The target is a polymerase nucleotidyl transferase domain-containing protein: MTTSHDIRTLIQIIVNKLVAEYAPKQVILFGSYAYGAPGPDSDIDLLIIKETPERFIDRWMAVKRILTGTHPSVPLEAIVLTPDEIEKRLAVGDQFIKEIFNKGEVLYAA

The starting antibody Fv, with heavy (H:) and light (L:) chains each numbered sequentially: VH: QVQLVQSGAEVKKPGASVKVSCKAFGYTFTGYPMHWVRQAPGQGLEWVGWINPDDGATNYAQKFQGRVTMTRDTSISTAYMELSRLRSDDTAVYYCARRDTTSGGIAIWGQGTMVTVSS VL: DIQMTQSPSSVSASVGDRVTIACRASESILLQLNWYQQRPGKAPQLLIYAADNLASGVPSRFSGSGSGTDFTLTINSLQPEDFATYYCQQQFVLPLTFGGGTKLEIK

Backbone model:
């Protein structure tokens, strides 16, 4: 069972690898590890903000490749959005994105 | 209760170095980056940089690159900021600060450490 | 670096007044804008985070709005304890940058 201290260390390892190999503008933790009560099946949920021309699926595959082997006992979900995509979602009242900014924990800012 | 407690005021000559400490209480020190922010008398707030206490990784504002070194000692939950080759315009209150996850912003501030650089 | 421009630099107002402070970012910072209150001789205190969310314990007479590049802080029905300096701050990219401050003085 991963303790609260162990999960914080794991999250920092993940962020360090993303910074070194993907160079995002920002990484935000959301979901139960940021503002909930995480259980044994809880995901690490990350919003990764990156200026990129890549297609959505290619961004996801790049992140999965970079993070291979970093979290063998903990599920991880990542969403990669550009600043422009986030602005467009906020303009139409996307509550999921707004909640991430309201309650999420900024783990890295470039 | 989450709290940051800083070392006392320092008076230094130009060309010297200063090292300010920031001891963390009430949370897992290695789980959160530590920010350093300064404020010259009568002036605004200026970000100096941050340290990730887990692995010691740092990011410094360009203005301080080459003069600032941020370190930590995880065994005593303490972050340090050292500024070298001090100039009179480095006179400021230096704060350590941390994000509060319940507020989403930087809500946890040390009390500040006045560093005075005078000839 | 993202420059944060605050206006006005100072305001004289009376208890009971409504005060609005503007903050502009040199490029989009999405919702990553915080407001701080600082009394003389004290550390800054977080007032608003993510553009429009009140920090814990902050009275409802404070409100924030905006997104992208243009943000405002509004204080309704000014109280004696509100006479302080106010700073905006972006946390979208490093280096973190602050506005120049707005000093709110009693008239």
């Amino acid at each position: 069972m991963t303790t609260s201290h162990d999960i914080r260390t794991l999250i920092q390892i993940i962020v360090n690898k993303l910074v070194a190999e993907y160079a995002p503008k920002q990484v935000i933790l959301f979901g139960s590890y940021a503002y909930g009560a995480p259980g044994p099946d809880s995901d690490i949920d990350l919003l990764i903000i990156k200026e990129t021309p890549e297609r959505f699926i290619d961004r996801w595959m790049a992140v999965k490749r970079i993070l291979t082997g970093t979290h063998p006992s903990v599920p991880l979900e990542a969403i990669v959005l550009t600043p422009d995509e986030i602005e467009k979602r906020l303009a139409v009242g996307d509550q999921f994105i707004k909640e991430i900014f309201n309650k999420g924990e900024v783990l890295y800012a470039a | 209760q989450v709290q940051l407690v800083q070392s006392g005021a320092e008076v230094k000559k130009p060309g010297a170095s200063v090292k300010v400490s920031c001891k963390a209480f009430g949370y897992t020190f290695t789980g959160y980056p530590m920010h350093w922010v300064r404020q010259a008398p009568g002036q605004g707030l200026e970000w100096v940089g941050w340290i990730n206490p887990d692995d010691g990784a740092t990011n410094y504002a360009q203005k301080f690159q080459g003069r600032v070194t941020m370190t930590r000692d995880t065994s005593i939950s303490t972050a340090y900021m050292e500024l070298s080759r001090l100039r009179s315009d480095d006179t400021a209150v230096y704060y350590c600060a941390r994000r509060d996850t319940t507020s989403g912003g930087i809500a946890i501030w040390g009390q500040g450490t006045m560093v005075t650089v005078s000839s | 670096d993202i420059q944060m421009t605050q206006s006005p630099s100072s305001v004289s107002a009376s208890v009971g007044d409504r005060v609005t402070i503007a903050c502009r970012a040199s490029e989009s910072i999405l919702l990553q804008l915080n407001w701080y209150q600082q009394r003389p001789g004290k550390a800054p205190q977080l007032l608003i985070y993510a553009a429009d969310n009140l920090a814990s314990g902050v009275p409802s007479r404070f409100s924030g709005s905006g997104s992208g590049t243009d943000f405002t802080l509004t204080i309704n029905s000014l109280q004696p304890e509100d006479f302080a300096t106010y700073y905006c701050q972006q946390q979208f990219v490093l280096p973190l940058t602050f506005g120049g401050g707005t000093k709110l003085e009693i008239k």

All structures and effects on binding described here are computed predictions, not measurements.

Trial 1. With L:serine 28 to asparagine, L:isoleucine 29 to valine and L:leucine 30 to isoleucine, would the starting design lose grip on the target?

Result: No, its predicted grip tightens, and this variant becomes the running best. In CDR-L1, L:Ile30 covers the same patch as the leucine did: target Pro83, Ile86, Glu87 and Phe101. Position 29 makes no steady contact either way. L:Asn28 gives up serine's hydrogen bond to target Glu87, which bonds instead to L:Ser67 and the L:Gly68 backbone, while heavy-chain bonds to target Arg8 and Asn16 disappear. The light chain may sit better, but no single edit can take the credit.

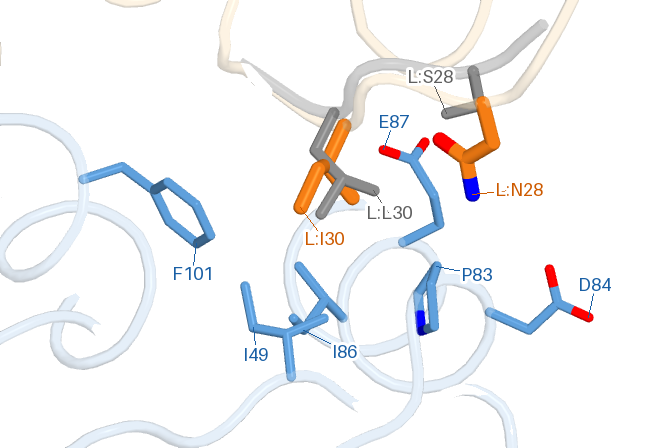
L:Leu30 to isoleucine and L:Ser28 to asparagine near target Pro83, Glu87 and Phe101, with old side chains gray, new ones orange and target residues blue. Dashes in these pictures mark polar contacts in a single prediction; a bond that most other predictions lack is treated as absent in the text.

Trial 2. Rank L:isoleucine 30 to tryptophan plus L:phenylalanine 92 to aspartate against the running best: which binds more strongly?

Result: The running best, by a wide predicted margin. L:Phe92 in CDR-L3 lies against target Lys25, Gln26, Ile49 and Pro83, and its backbone hydrogen-bonds to Gln26. The variant cannot be placed reliably, but aspartate probably brings charge into a largely nonpolar contact, and tryptophan may crowd the neighbouring patch.

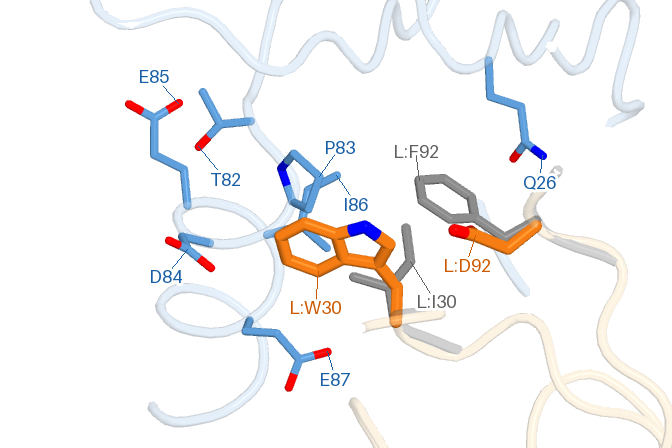
L:Phe92 to aspartate and L:Ile30 to tryptophan, overlaid on the earlier pose near target Gln26, Pro83 and Ile86.

Trial 3. Does the variant with L:asparagine 28 to serine, L:isoleucine 30 to leucine and L:phenylalanine 92 to leucine bind more tightly than the running best?

Result: No; predicted binding is far weaker, with no dependable pose. The starting design engages the target with both L:Ser28 and L:Leu30, so suspicion falls on the loss of the L:Phe92 ring.

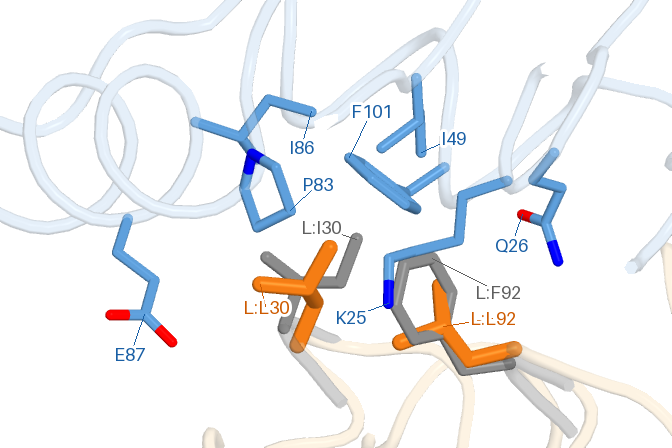
L:Ile30 and L:Phe92 each changed to leucine, near target Lys25, Ile49, Pro83 and Phe101.

Trial 4. Would L:phenylalanine 92 to glutamine be worth keeping for binding purposes?

Result: No, computed binding declines sharply, and this edit alone is responsible. The pose is uncertain, but a flexible, polar amide presumably cannot replace the ring's broad contact with target Ile49 and Pro83.

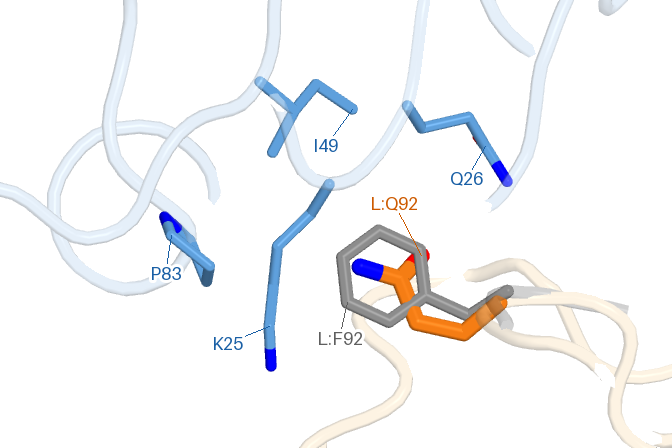
L:Phe92 to glutamine, overlaid on the earlier pose near target Lys25, Gln26, Ile49 and Pro83.

Trial 5. With L:asparagine 28 to serine and L:phenylalanine 92 to leucine, would the binder lose grip?

Result: Yes, its modelled grip loosens greatly, leaving no trustworthy pose. L:Asn28 only grazes target Pro83, Asp84 and Glu87, whereas L:Phe92 is closely packed. Retaining L:Ile30 does not rescue this pair, which suggests that position 92 needs more than hydrophobicity.

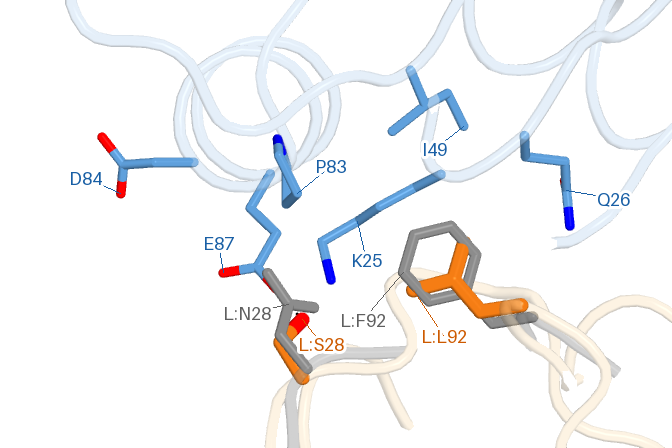
L:Phe92 to leucine and L:Asn28 to serine near target Gln26, Ile49, Pro83 and Glu87.

Trial 6. Rank H:arginine 99 to lysine plus L:leucine 31 to alanine against the running best: which is stronger?

Result: The running best is predicted to be much stronger. Its H:Arg99 in CDR-H3 forms a salt bridge with target Glu105, and L:Leu31 rests on target Leu90, Lys98 and Phe101. The variant's placement is unresolved; alanine probably leaves a gap, while lysine keeps the charge with a shorter reach.

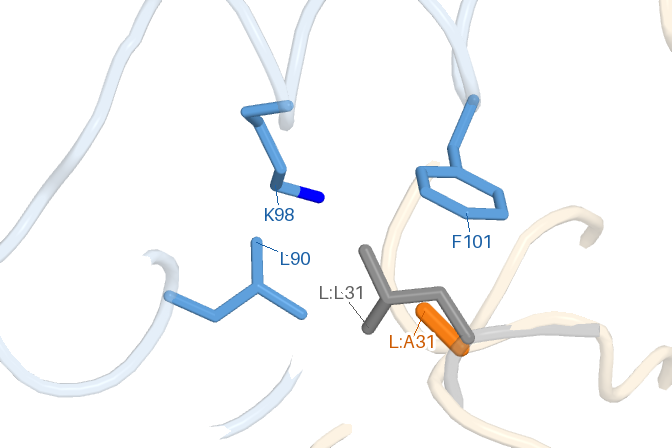
L:Leu31 to alanine, overlaid on the earlier pose near target Leu90, Lys98 and Phe101.

Trial 7. Does the variant with H:serine 103 to threonine and L:isoleucine 30 to leucine bind more tightly?

Result: No; predicted binding is weaker. H:Thr103 in CDR-H3 brushes target Asn102 as serine did, and L:Leu30 covers the same patch as isoleucine. However, target Glu87 trades its bonds with L:Ser67 and L:Gly68 for a bond with L:Asn28, and the H:Arg99 salt bridge disappears. This partly reverses trial 1, hinting that isoleucine's branching helps seat the light chain.

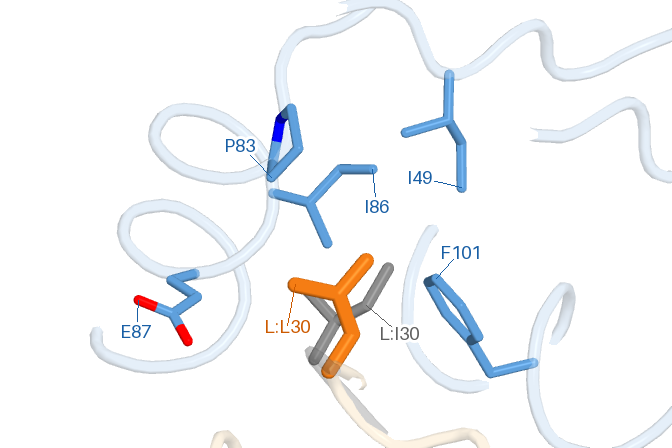
L:Ile30 to leucine near target Pro83, Ile86, Glu87 and Phe101.

Trial 8. Would L:glutamate 27 to lysine with L:leucine 94 to valine be worth keeping?

Result: No, expected binding falls steeply, and no clear pose emerges. L:Leu94 in CDR-L3 contacts target Ala109 and Ala110 and pairs backbone to backbone with the latter. The shorter valine may cover them poorly, or reversing the charge of L:Glu27 may repel nearby target Lys25.

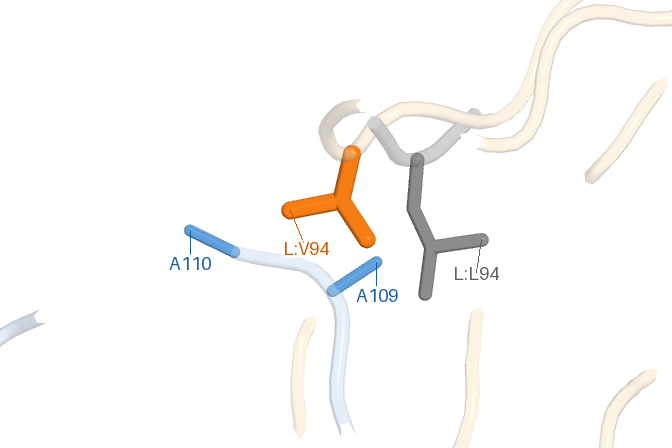
L:Leu94 to valine near target Ala109 and Ala110.

Trial 9. With L:asparagine 53 to lysine and L:phenylalanine 92 to tyrosine, would the binder lose grip?

Result: Yes, its predicted grip is far looser, and its position is uncertain. Lysine may forfeit the hydrogen bond from L:Asn53 in CDR-L2 to target Asn102, or tyrosine's hydroxyl may not fit where L:Phe92 sits. The trial cannot separate these causes.

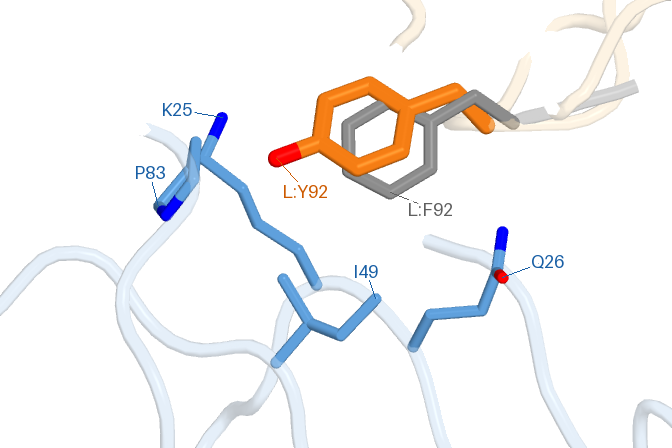
L:Phe92 to tyrosine near target Lys25, Gln26, Ile49 and Pro83.

Trial 10. Rank L:asparagine 28 to serine plus L:aspartate 52 to isoleucine against the running best: which is stronger?

Result: The running best is computed to bind far more strongly. Its L:Asp52 in CDR-L2 makes a salt bridge with target Lys98, which isoleucine cannot form. That plausibly matters more than the glancing contacts of L:Asn28, though the variant offers no reliable pose to check.

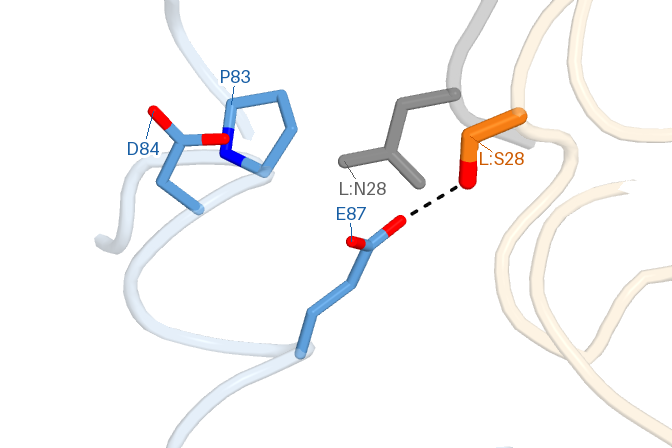
L:Asn28 to serine near target Pro83, Asp84 and Glu87.

Trial 11. Does the variant with H:serine 103 to leucine and L:asparagine 53 to histidine bind more tightly?

Result: No; modelled binding is much weaker, without a settled pose. Both original residues meet target Asn102, H:Ser103 lightly and L:Asn53 through a hydrogen bond. Larger replacements may crowd this polar spot or disrupt that bond.

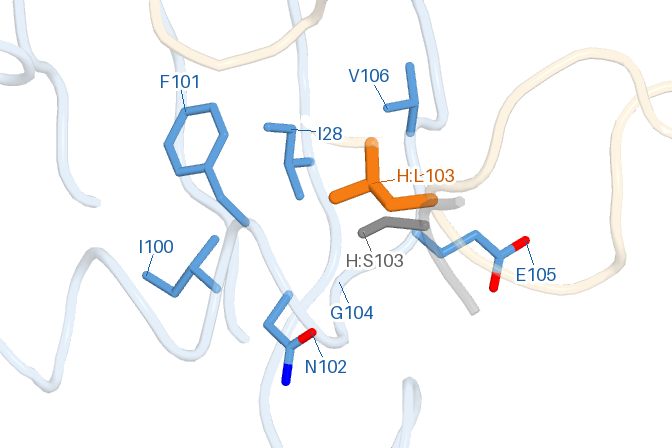
H:Ser103 to leucine near target Phe101, Asn102 and Glu105.

Trial 12. Would L:leucine 94 to tyrosine be worth keeping?

Result: Yes, predicted binding improves, and the edit joins the running best. L:Tyr94 preserves the packing against target Ala109 and Ala110 and the backbone bond, and its flat ring may cover these small residues better. Elsewhere, L:Asn28 gains a hydrogen bond to the target Pro83 backbone, while H:Arg99 loses its salt bridge and L:Leu31 its contact with target Lys98.

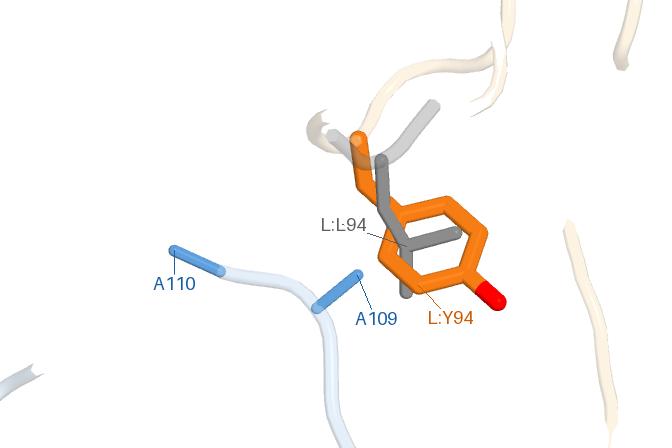
L:Leu94 to tyrosine near target Ala109 and Ala110.

Trial 13. With H:arginine 99 to leucine, L:asparagine 28 to serine and L:phenylalanine 92 to leucine, would the binder lose grip?

Result: Yes, its computed grip loosens drastically. The binder shifts, none of the new residues holds a steady contact, and the framework bonds to target Glu87 vanish. Since H:Arg99 only skims target Val106 in the running best, the light-chain edits are the likelier cause.

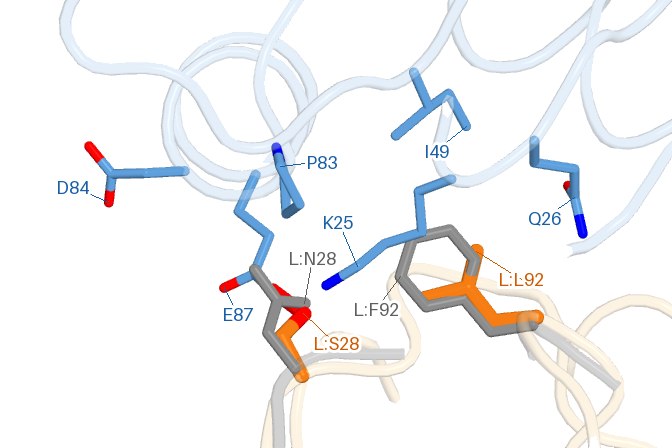
L:Phe92 to leucine and L:Asn28 to serine near target Lys25, Ile49, Pro83 and Glu87.

Trial 14. Rank L:tyrosine 49 to leucine against the running best: which is stronger?

Result: The running best, by a large predicted margin. This framework position only brushes target Asn102 with either side chain. L:Asn28 loses its bond to target Pro83, but the local contacts do not explain so large a drop.

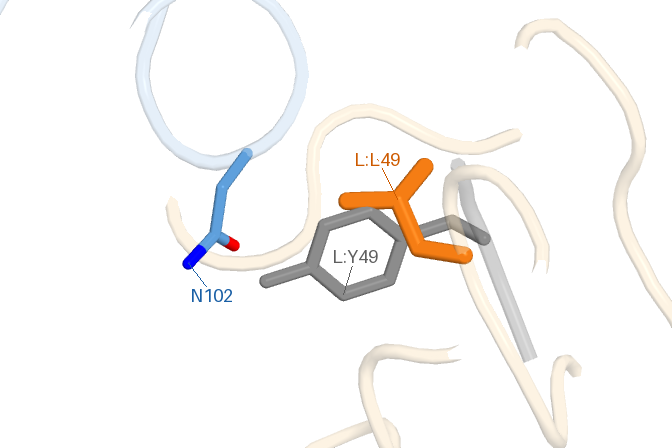
L:Tyr49 to leucine near target Asn102.

Trial 15. Does the variant with H:glycine 104 to lysine and L:tyrosine 49 to isoleucine bind more tightly?

Result: Yes, it is predicted to bind more tightly, and both edits are kept. Where glycine has no steady contact, H:Lys104 reaches from CDR-H3 to hydrogen-bond with the target Asn102 backbone. L:Ile49 makes no lasting contact. The new bond is a plausible reason for the gain, but neither edit is tested alone.

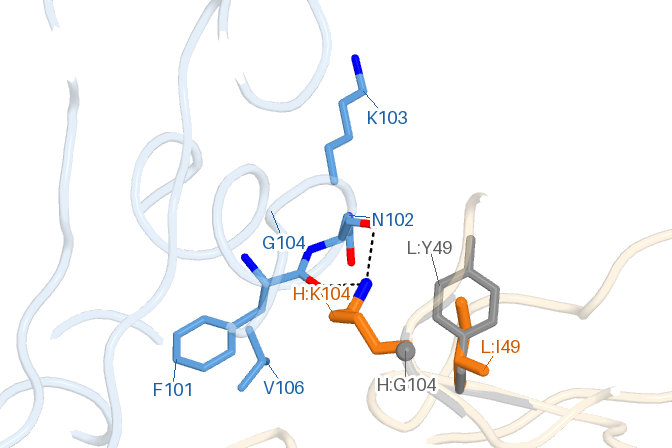
H:Gly104 to lysine and L:Tyr49 to isoleucine near target Phe101, Asn102 and Lys103.

The overall best carries the edits of trials 1, 12 and 15 and is predicted to bind far better than the start, with a confidently modelled interface: VH: QVQLVQSGAEVKKPGASVKVSCKAFGYTFTGYPMHWVRQAPGQGLEWVGWINPDDGATNYAQKFQGRVTMTRDTSISTAYMELSRLRSDDTAVYYCARRDTTSKGIAIWGQGTMVTVSS VL: DIQMTQSPSSVSASVGDRVTIACRASENVILQLNWYQQRPGKAPQLLIIAADNLASGVPSRFSGSGSGTDFTLTINSLQPEDFATYYCQQQFVYPLTFGGGTKLEIK

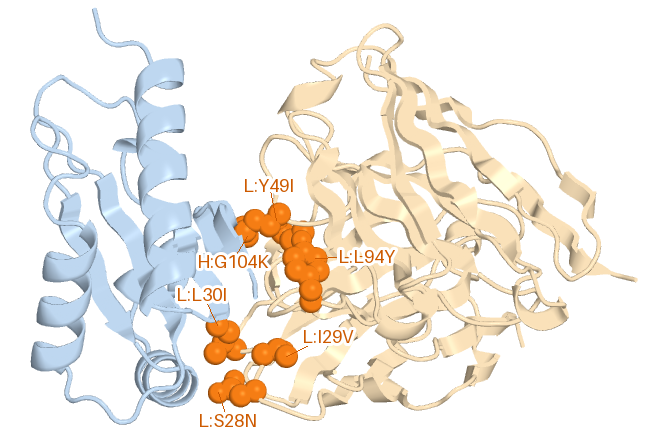
The final complex, with the target pale blue, the binder pale orange and side chains that differ from the start as orange spheres.

Against this target, the predictions favor an interface carried mostly by the light chain. Its nonpolar core is phenylalanine at L:92 against target Ile49 and Pro83, with isoleucine at L:30 and leucine at L:31 around target Phe101. Tyrosine at L:94 covers the target's terminal alanines.

The favored polar contacts join L:Gln32 and the CDR-L3 backbone to target Gln26, L:Asn28 to target Pro83, L:Ser67 and L:Gly68 to target Glu87, L:Asp52 to target Lys98, and L:Asn53 and H:Lys104 to target Asn102.

The predictions argue most clearly against replacing L:Phe92, and against leucine at L:49, although isoleucine there is accepted alongside H:Lys104. On the weaker evidence of combined edits, they also disfavor a bulky L:30, a smaller L:31 or L:94, removing the charge at L:52, and enlarging L:53.